Client: The target is phosphoglycerate kinase from the Terrabacteria group.

Target sequence: MTHLYLIRHAEALNAVQHRFGDLDLTPRGIRQAERLRDRLATGEIAADVLISSTLRRAYQTAEIIAPALGLPIIPDDEVQEMREGQAAGLSEEEFVARFGSPNFEQNLFQPVAPEGESWPEFMLRVGRALQRITHEYAGKTIVVVCHGGVIDGSFIYFFGLSSFSIPSVLFRTENTSITHWYYGTSFSRKHACWHLLSYNDTYHLRGME

Starting minibinder: RTREEREEDQEHYRKLLRAAMRATAEASGGRLSRRETLRRAALYLRFAGMLLDAAGDLQDVLAEVR

Backbone model:
């Protein structure tokens, strides 16, 4: 039986500054991660493995929660968010002005910016990362601190959805939320399969402004 | 965030959506309806918002224009 917990990083300066790039957590993001740490300190998740995206906002979130899990952080570049390419460092306004509004539906493999990733490339990277992580740590309880797009990709990967179409559905995955996948048998099934046990759990943020 | 901060973010995204719609209309040579121009601009900003922590405020703005 394998447990996979995907945690979206805490609030980062990207959201406040409206800017792409590898930026730090905000003061509010630090408080969010501390709330998550305190929740995990109750022993709710008996984790065996702690993996983190190497982007600063994810790694800083992992650093704050790691003491509650009692685990070292295993850095993993392949659970980074969709790679930004030449958008890195730009404001949102600069990004739109420079790269316009491409037609991703007619140009599926066009990246969000030069040297970045397209949607199918990103989904392939996420799917391969999830396959590797869940095979390497089969039978373990795995925590991965990552990003909204990676969590989206987990739905594509585990539901067997096409990576060759742009999703028409929007996932609203909050900062520090916990999404829980489980691999095992169920009462109604003879063979093991993946179960979505919970999505976007932010209980630790209740009462926080 | 304060109400003022949320309102500022929402106004930022309204301006950004208008900029994306102008870019979309230019790229299409003016051949798209307003509805199709909005749909493409919204899709573009959805991807940008996914890369930024702004998805909630962006989605609220996108919902207003539907």
């Amino acid at each position: 039986m394998t447990h996979l917990y995907l945690i979206r990083h805490a609030e980062a300066l990207n959201a406040v500054q409206h800017r792409f790039g590898d930026l730090d957590l905000t003061p509010r993001g630090i408080r969010q991660a501390e709330r998550l740490r305190d929740r995990l300190a109750t022993g709710e998740i008996a984790a065996d493995v702690l993996i983190s995206s190497t982007l600063r906002r994810a790694y800083q979130t992992a650093e704050i929660i790691a003491p509650a899990l009692g685990l070292p952080i295993i850095p993993d570049d392949e659970v980074q968010e969709m790679r930004e390419g030449q958008a890195a460092g730009l404001s949102e306004e600069e990004f739109v002005a420079r790269f316009g509004s491409p037609n991703f539906e007619q140009n599926l493999f066009q990246p969000v910016a030069p040297e970045g990733e397209s949607w199918p490339e990103f989904m392939l990277r996420v799917g391969r990362a999830l396959q590797r992580i869940t095979h390497e740590y089969a039978g373990k309880t795995i925590v991965v601190v990552c990003h909204g797009g990676v969590i989206d990709g987990s739905f594509i990967y585990f539901f067997g959805l096409s990576s060759f179409s742009i999703p028409s559905v929007l996932f609203r995955t909050e900062n520090t939320s916990i999404t829980h996948w489980y691999y095992g048998t169920s009462f109604s099934r003879k063979h093991a399969c993946w179960h979505l046990l919970s999505y976007n759990d932010t209980y630790h943020l209740r009462g926080m402004e | 965030r304060t109400r003022e901060e949320r309102e500022e973010d929402q106004e930022h995204y309204r301006k950004l959506l208008r900029a994306a719609m102008r870019a979309t209309a230019e790229a299409s040579g003016g051949r798209l309806s307003r509805r199709e121009t909005l749909r493409r601009a919204a899709l573009y900003l959805r991807f940008a918002g996914m890369l930024l922590d702004a998805a909630g405020d962006l989605q609220d703005v996108l919902a207003e224009v539907r």

Consultant: Every structure and binding effect here is computed, not measured.

Client: The first step is p.His12Val/p.Leu43Asn. Binder His12 touches target His18 and hydrogen-bonds to target Glu92, while binder Leu43 rests on target Glu105 and Ile166. What happens?

Consultant: The modelled interaction gets much weaker, and the binder cannot be placed reliably. Valine lacks histidine's hydrogen-bonding groups, and polar asparagine probably suits target Ile166 poorly, but either mutation could be responsible.

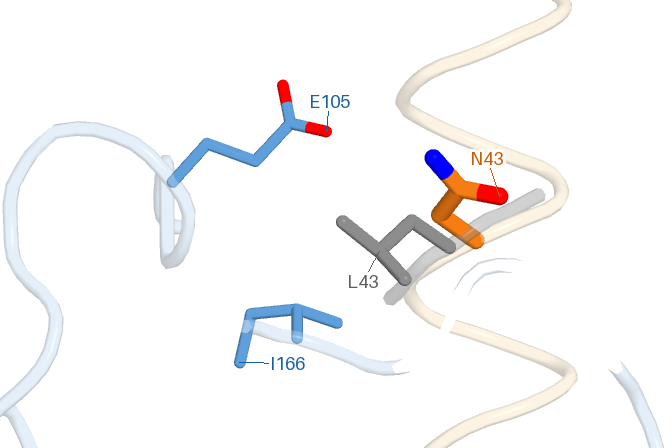
The p.Leu43Asn mutation overlaid on the starting pose near target Glu105 and Ile166, with the old side chain gray, the new orange and target residues blue. Here and below, any dashes link polar atoms that lie close in one sampled model; the description keeps to bonds found in a majority of the models.

Client: And p.Arg40Ser/p.Tyr44Ile? Binder Arg40 touches target Asn103. Binder Tyr44 covers target Phe95, Gly100, Ser101, Pro102 and Phe104, hydrogen-bonding to Gly100's backbone.

Consultant: The calculation disfavors it. No dependable pose emerges, so I can only infer that isoleucine may be too short for tyrosine's broad patch.

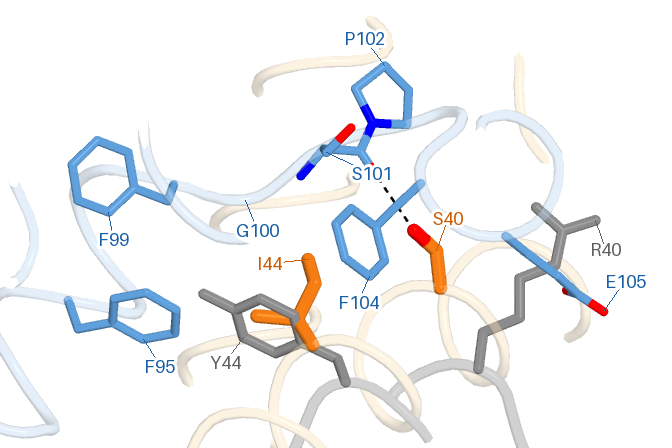
The p.Arg40Ser/p.Tyr44Ile mutations, with target Phe95, Gly100 and Phe104.

Client: What about p.Ala23Lys/p.Ala48Ile? These alanines, in helices 1 and 2, touch target Gly100 and Phe95 respectively.

Consultant: The modelled interaction gets stronger, making this the baseline for further mutations. Both contacts persist, and binder Lys23 adds a hydrogen bond to target Ala97's backbone, although binder Arg46 loses one to target Pro167. Lysine's reach or isoleucine's larger nonpolar surface could explain the gain.

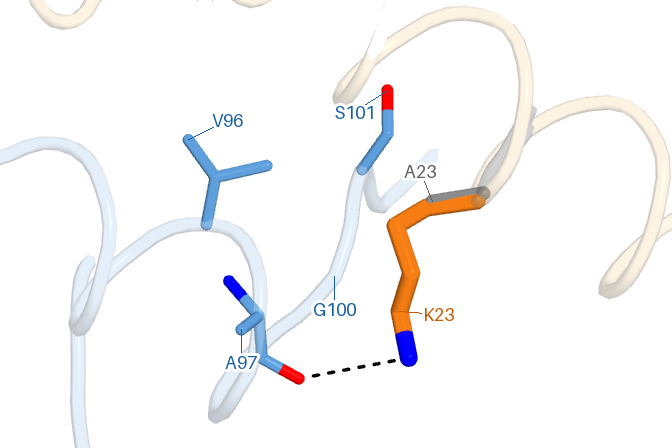
The p.Ala23Lys mutation beside target Val96, Ala97 and Gly100.

Client: How does p.Asp53Gly fare? This loop aspartate forms a salt bridge with target Arg8, hydrogen-bonds to target His9 and Ala12, and touches target Ala15.

Consultant: The modelled interaction is essentially unchanged, so the baseline keeps aspartate. Glycine hydrogen-bonds to target Arg8 through its backbone. Perhaps aspartate's bonds only just repay the cost of taking its charge out of water.

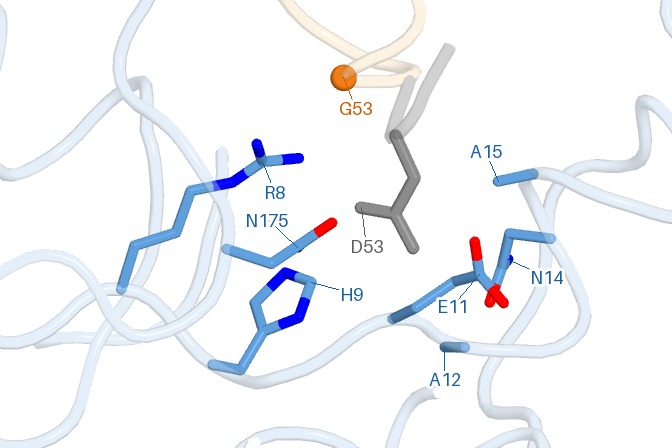
The p.Asp53Gly mutation near target Arg8, His9, Ala12 and Ala15.

Client: And p.Tyr13Leu? This helix 1 tyrosine lies against target His18 and Glu92, hydrogen-bonding to both.

Consultant: That weakens the modelled interaction. Leucine makes no lasting contact, and binder Asp60 loses its salt bridge to target Arg172. The site seems to need tyrosine's length and hydroxyl.

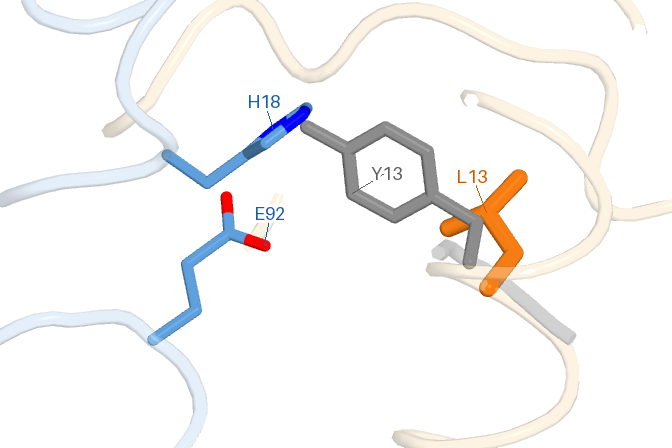
The p.Tyr13Leu mutation with target His18 and Glu92.

Client: What of p.Leu52Thr, at the end of helix 2, where leucine touches target Phe20 and Glu92?

Consultant: The modelled interaction gets much stronger, and this becomes the baseline. Threonine keeps both contacts, touches target Arg19, hydrogen-bonds to target Glu92 and forms a backbone-to-backbone hydrogen bond with target Ala15. Binder Arg46 also regains its bond to target Pro167. A small hydroxyl-bearing residue probably fits this partly polar site better.

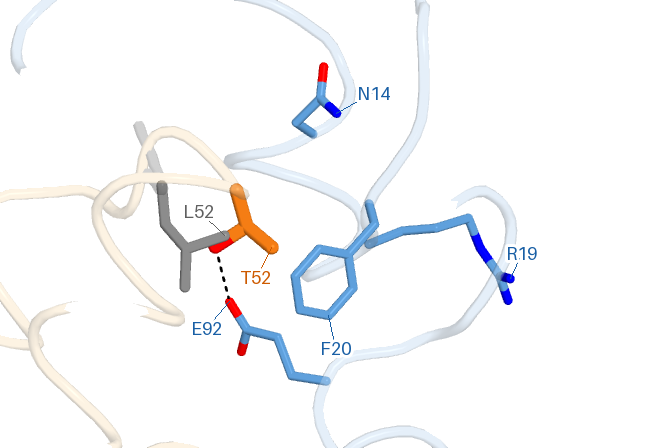
The p.Leu52Thr mutation among target Arg19, Phe20 and Glu92.

Client: Next is p.Arg40Asn/p.Arg46Thr. Binder Arg40 meets target Asn103, while binder Arg46 bonds to target Pro167's backbone and leans on target Leu170.

Consultant: The pair is disfavored by the calculation. Both replacements only graze the target, suggesting that arginine's length matters at one or both positions.

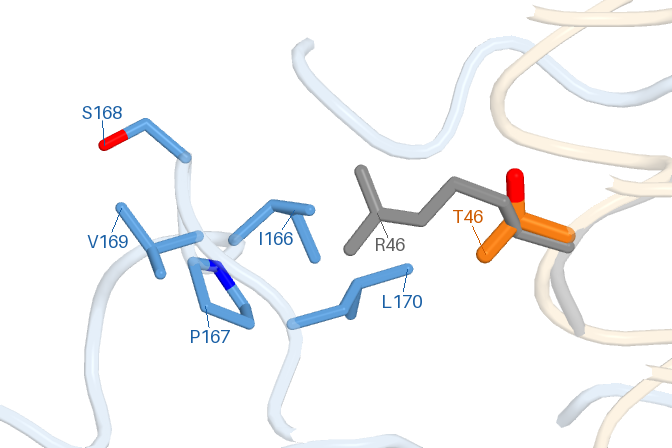
The p.Arg46Thr mutation near target Pro167 and Leu170.

Client: And p.Asp9Leu/p.Arg40Gln? Binder Asp9 touches and hydrogen-bonds to target His18, and binder Arg40 still meets target Asn103.

Consultant: The modelled interaction gets weaker. Each new residue hardly reaches its partner, and binder Tyr13 loses its hold on target Glu92. Disturbing the polar network around target His18 may contribute, though neither mutation is isolated.

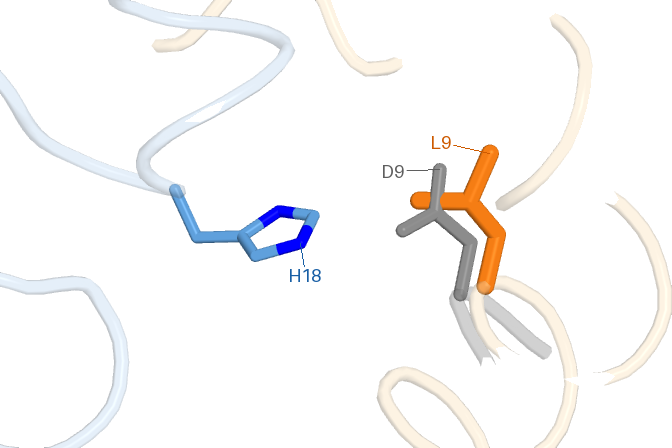
The p.Asp9Leu mutation beside target His18.

Client: What does p.Thr24Tyr do? This helix 1 threonine hydrogen-bonds to target Ser101.

Consultant: The calculation shows no clear preference, so threonine stays. Tyrosine lies against target Ser101 and Pro102 and bonds to the latter's backbone, but binder Tyr44 loses its bond to target Gly100 and binder Arg40 leaves target Asn103. Gains and losses plausibly cancel.

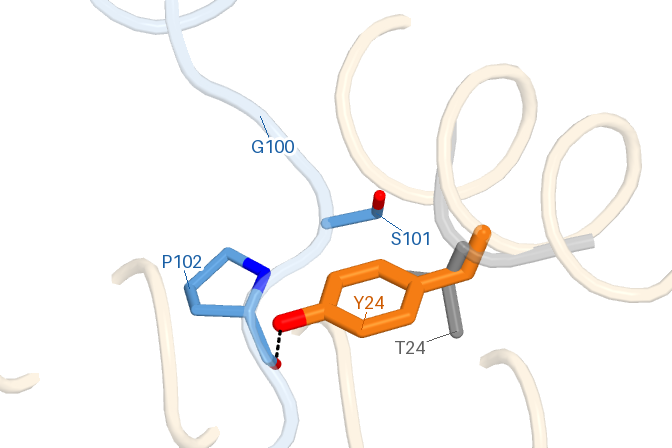
The p.Thr24Tyr mutation with target Gly100, Ser101 and Pro102.

Client: How about p.Leu16Phe/p.Leu43Ile? Binder Leu16 touches target Glu92, Glu93 and Val96, and binder Leu43 touches target Glu105 and Ile166.

Consultant: The modelled interaction weakens. Phenylalanine misses target Glu93, isoleucine only brushes its partners, and binder Tyr13 loses target Glu92. Both replacements are hydrophobic, so shape is the likelier problem.

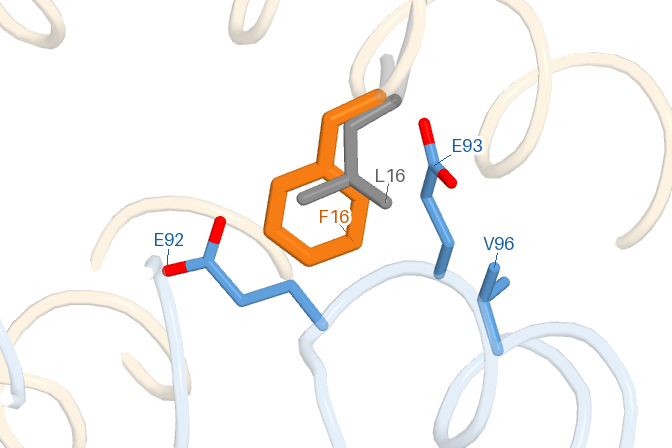
The p.Leu16Phe mutation near target Glu92, Glu93 and Val96.

Client: Then p.Tyr44Ile/p.Arg46Gly/p.Thr52Arg? The tyrosine covers the target's Phe95 and Phe104 patch, the arginine holds target Pro167 and Leu170, and the threonine bonds to target Ala15 and Glu92.

Consultant: The calculation strongly disfavors this step. Binder Ile44 retains only target Gly100 and Pro102, and binder Gly46 has no stable contact. Binder Arg52 forms a salt bridge with target Glu92 and hydrogen bonds to target Asn14 and His18, but these apparently cannot offset the losses, or its bulk is itself costly.

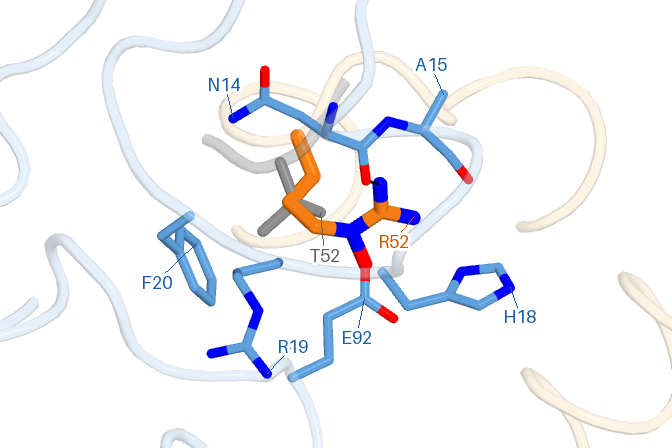
The p.Thr52Arg mutation among target Asn14, His18 and Glu92.

Client: And p.Arg40Ser/p.Phe47Leu/p.Thr52Val? The arginine meets target Asn103, the phenylalanine nestles among target Met82, Phe104, Val112, Trp119 and Ile166, and the threonine's hydroxyl bonds to target Glu92.

Consultant: Here the modelled interaction gets weaker. Serine still touches target Asn103, but leucine misses target Val112 and Ile166. Valine keeps the backbone bond to target Ala15 while losing the bond to target Glu92. Poorer pocket filling and the missing hydroxyl are both plausible causes.

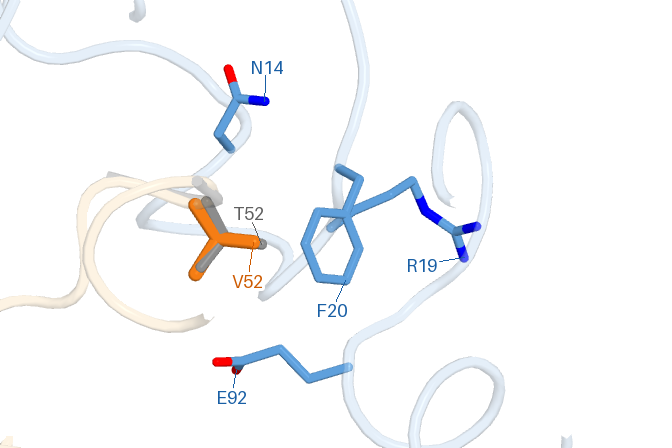
The p.Thr52Val mutation with target Arg19, Phe20 and Glu92.

Client: What about p.Arg39Trp/p.Thr52Lys? Binder Arg39 forms a salt bridge with target Glu105, and binder Thr52 bonds to target Ala15 and Glu92.

Consultant: The modelled interaction becomes far weaker. Tryptophan finds no lasting partner, and lysine gives up both of threonine's bonds for one to target Arg19's backbone. Binder Arg40 takes over the salt bridge, which apparently is not enough to compensate.

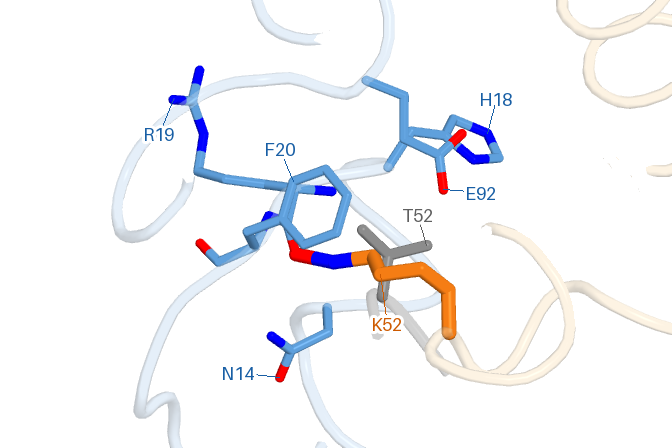
The p.Thr52Lys mutation near target His18, Arg19 and Glu92.

Client: Next is p.Asp9Ser/p.Leu51Met/p.Asp53Gly. Binder Asp9 bonds to target His18, binder Leu51 touches target Phe20, Met82 and Val112, and binder Asp53 pairs with target Arg8.

Consultant: This is favored by the calculation and becomes the baseline. Methionine keeps leucine's partners, reaches target Glu84 and bonds through its backbone to target Arg57. Serine only skims target His18, while glycine's backbone bonds to target Arg8. Since p.Asp53Gly alone is neutral on an earlier baseline, methionine's flexible reach is a plausible contributor, but its effect is not isolated.

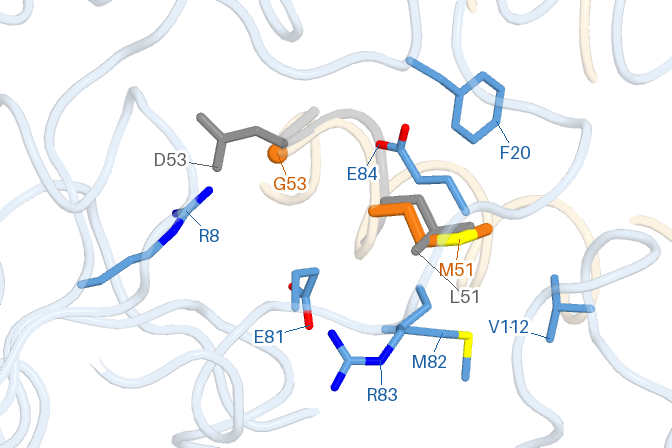
The p.Leu51Met/p.Asp53Gly mutations with target Arg8, Phe20, Met82 and Glu84.

Client: And p.Arg66Gln? The binder's terminal arginine has no persistent target contact.

Consultant: The modelled interaction holds level, and the baseline stands. Glutamine finds no partner either, as expected away from the interface.

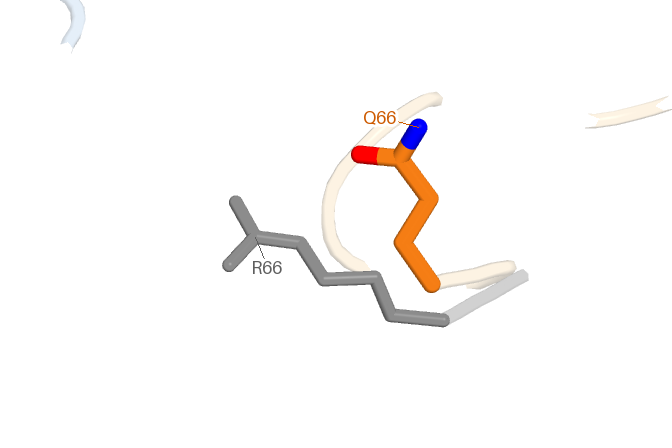
The p.Arg66Gln mutation, with no target residue close enough to draw.

Client: How does p.Phe47Val/p.Ile48Phe fare? Binder Phe47 occupies the hydrophobic pocket around target Trp119, and binder Ile48 touches target Phe20, Glu92 and Phe95.

Consultant: It is heavily disfavored by the calculation. Valine loses target Val112 and Trp119, and binder Met51 loses its bond to target Arg57. The new phenylalanine adds target Val96, but a ring at 48 seemingly cannot replace one at 47.

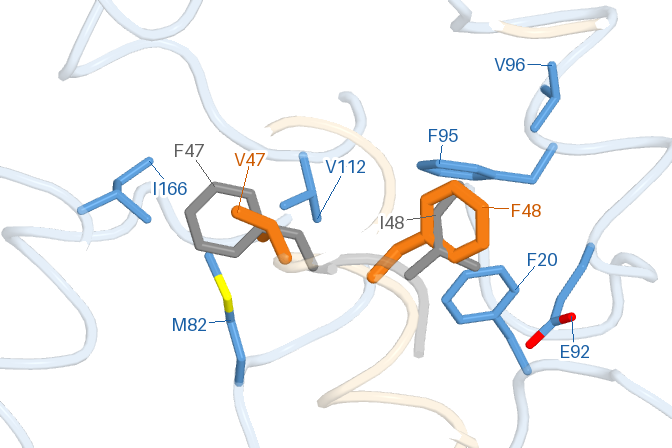
The p.Phe47Val/p.Ile48Phe mutations among target Phe20, Met82, Phe95 and Val112.

Client: What of p.Arg39Ser/p.Ala41Arg? Binder Arg39 pairs with target Glu105, while binder Ala41 just grazes target Ser101.

Consultant: The modelled interaction gets much weaker. Serine loses the salt bridge. The new arginine touches target Ser101 and bonds to target Pro102's backbone, but binder Thr24 and Tyr44 lose their hydrogen bonds to that loop. The lost charge pair, crowding, or both may be responsible.

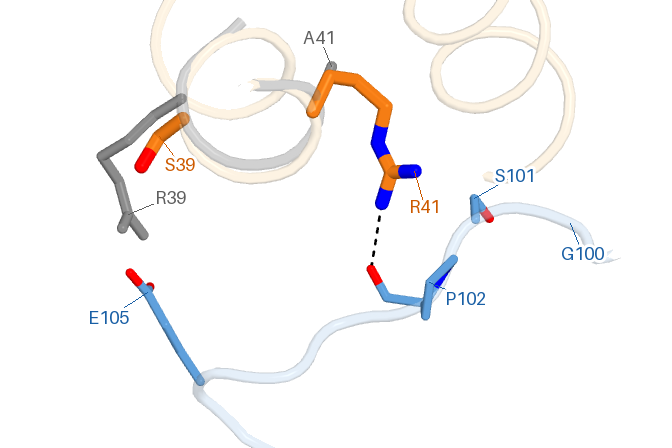
The p.Arg39Ser/p.Ala41Arg mutations near target Ser101, Pro102 and Glu105.

Client: And p.Tyr44Met? The tyrosine spans target Phe95, Val96, Gly100 through Pro102, and Phe104, bonding to Gly100's backbone.

Consultant: The modelled interaction stays about the same, so tyrosine remains. Methionine touches only target Phe95, Ser101 and Phe104, so the contacts do not fully explain this. Reaching both phenylalanines, which isoleucine fails to do, may matter more than the hydrogen bond.

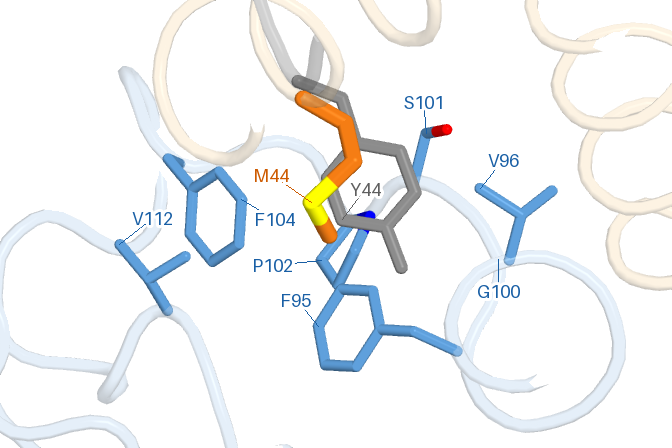
The p.Tyr44Met mutation with target Phe95, Ser101 and Phe104.

Client: Which design comes out best overall?

Consultant: The one carrying p.Asp9Ser/p.Ala23Lys/p.Ala48Ile/p.Leu51Met/p.Leu52Thr/p.Asp53Gly, whose modelled interaction is much stronger than the start's.

Its sequence: RTREEREESQEHYRKLLRAAMRKTAEASGGRLSRRETLRRAALYLRFIGMMTGAAGDLQDVLAEVR

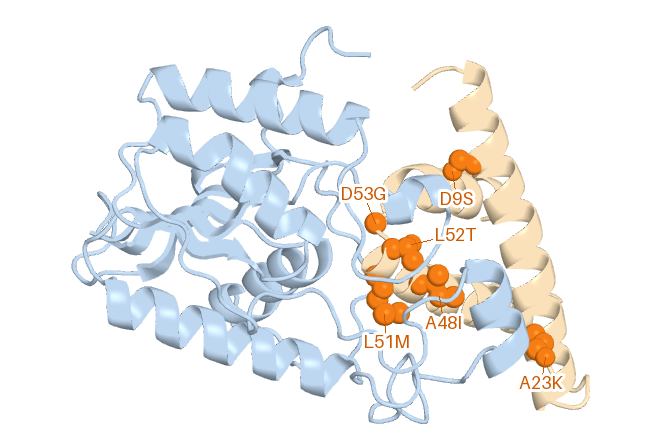
The whole final complex, with the target pale blue, the binder pale orange and side chains that differ from the start as orange spheres.

Client: So what does this target want from a binder?

Consultant: The predictions favor a hydrophobic face on binder helix 2: Phe47 and Met50 against target Trp119, Ile48 and Met51 against target Phe20, and tyrosine or methionine at 44 reaching target Phe95 and Phe104. The clearest single gain is binder Thr52, which is small and hydrogen-bonds to target Glu92.

Around that face, they favor polar side chains with reach: binder Tyr13 for target His18 and Glu92 and, judging only from combined mutations, binder Lys23, Arg39 and Arg46 for target Ala97, Glu105 and Pro167 respectively. Binder positions 24, 53 and 66 tolerate the replacements tried.

They disfavor leucine at 13 and combinations that shrink 46 or 47, replace binder Arg39 or Leu43, or put a long positive side chain at 52. New contacts alone do not ensure a stronger modelled interaction, especially when neighboring ones are lost.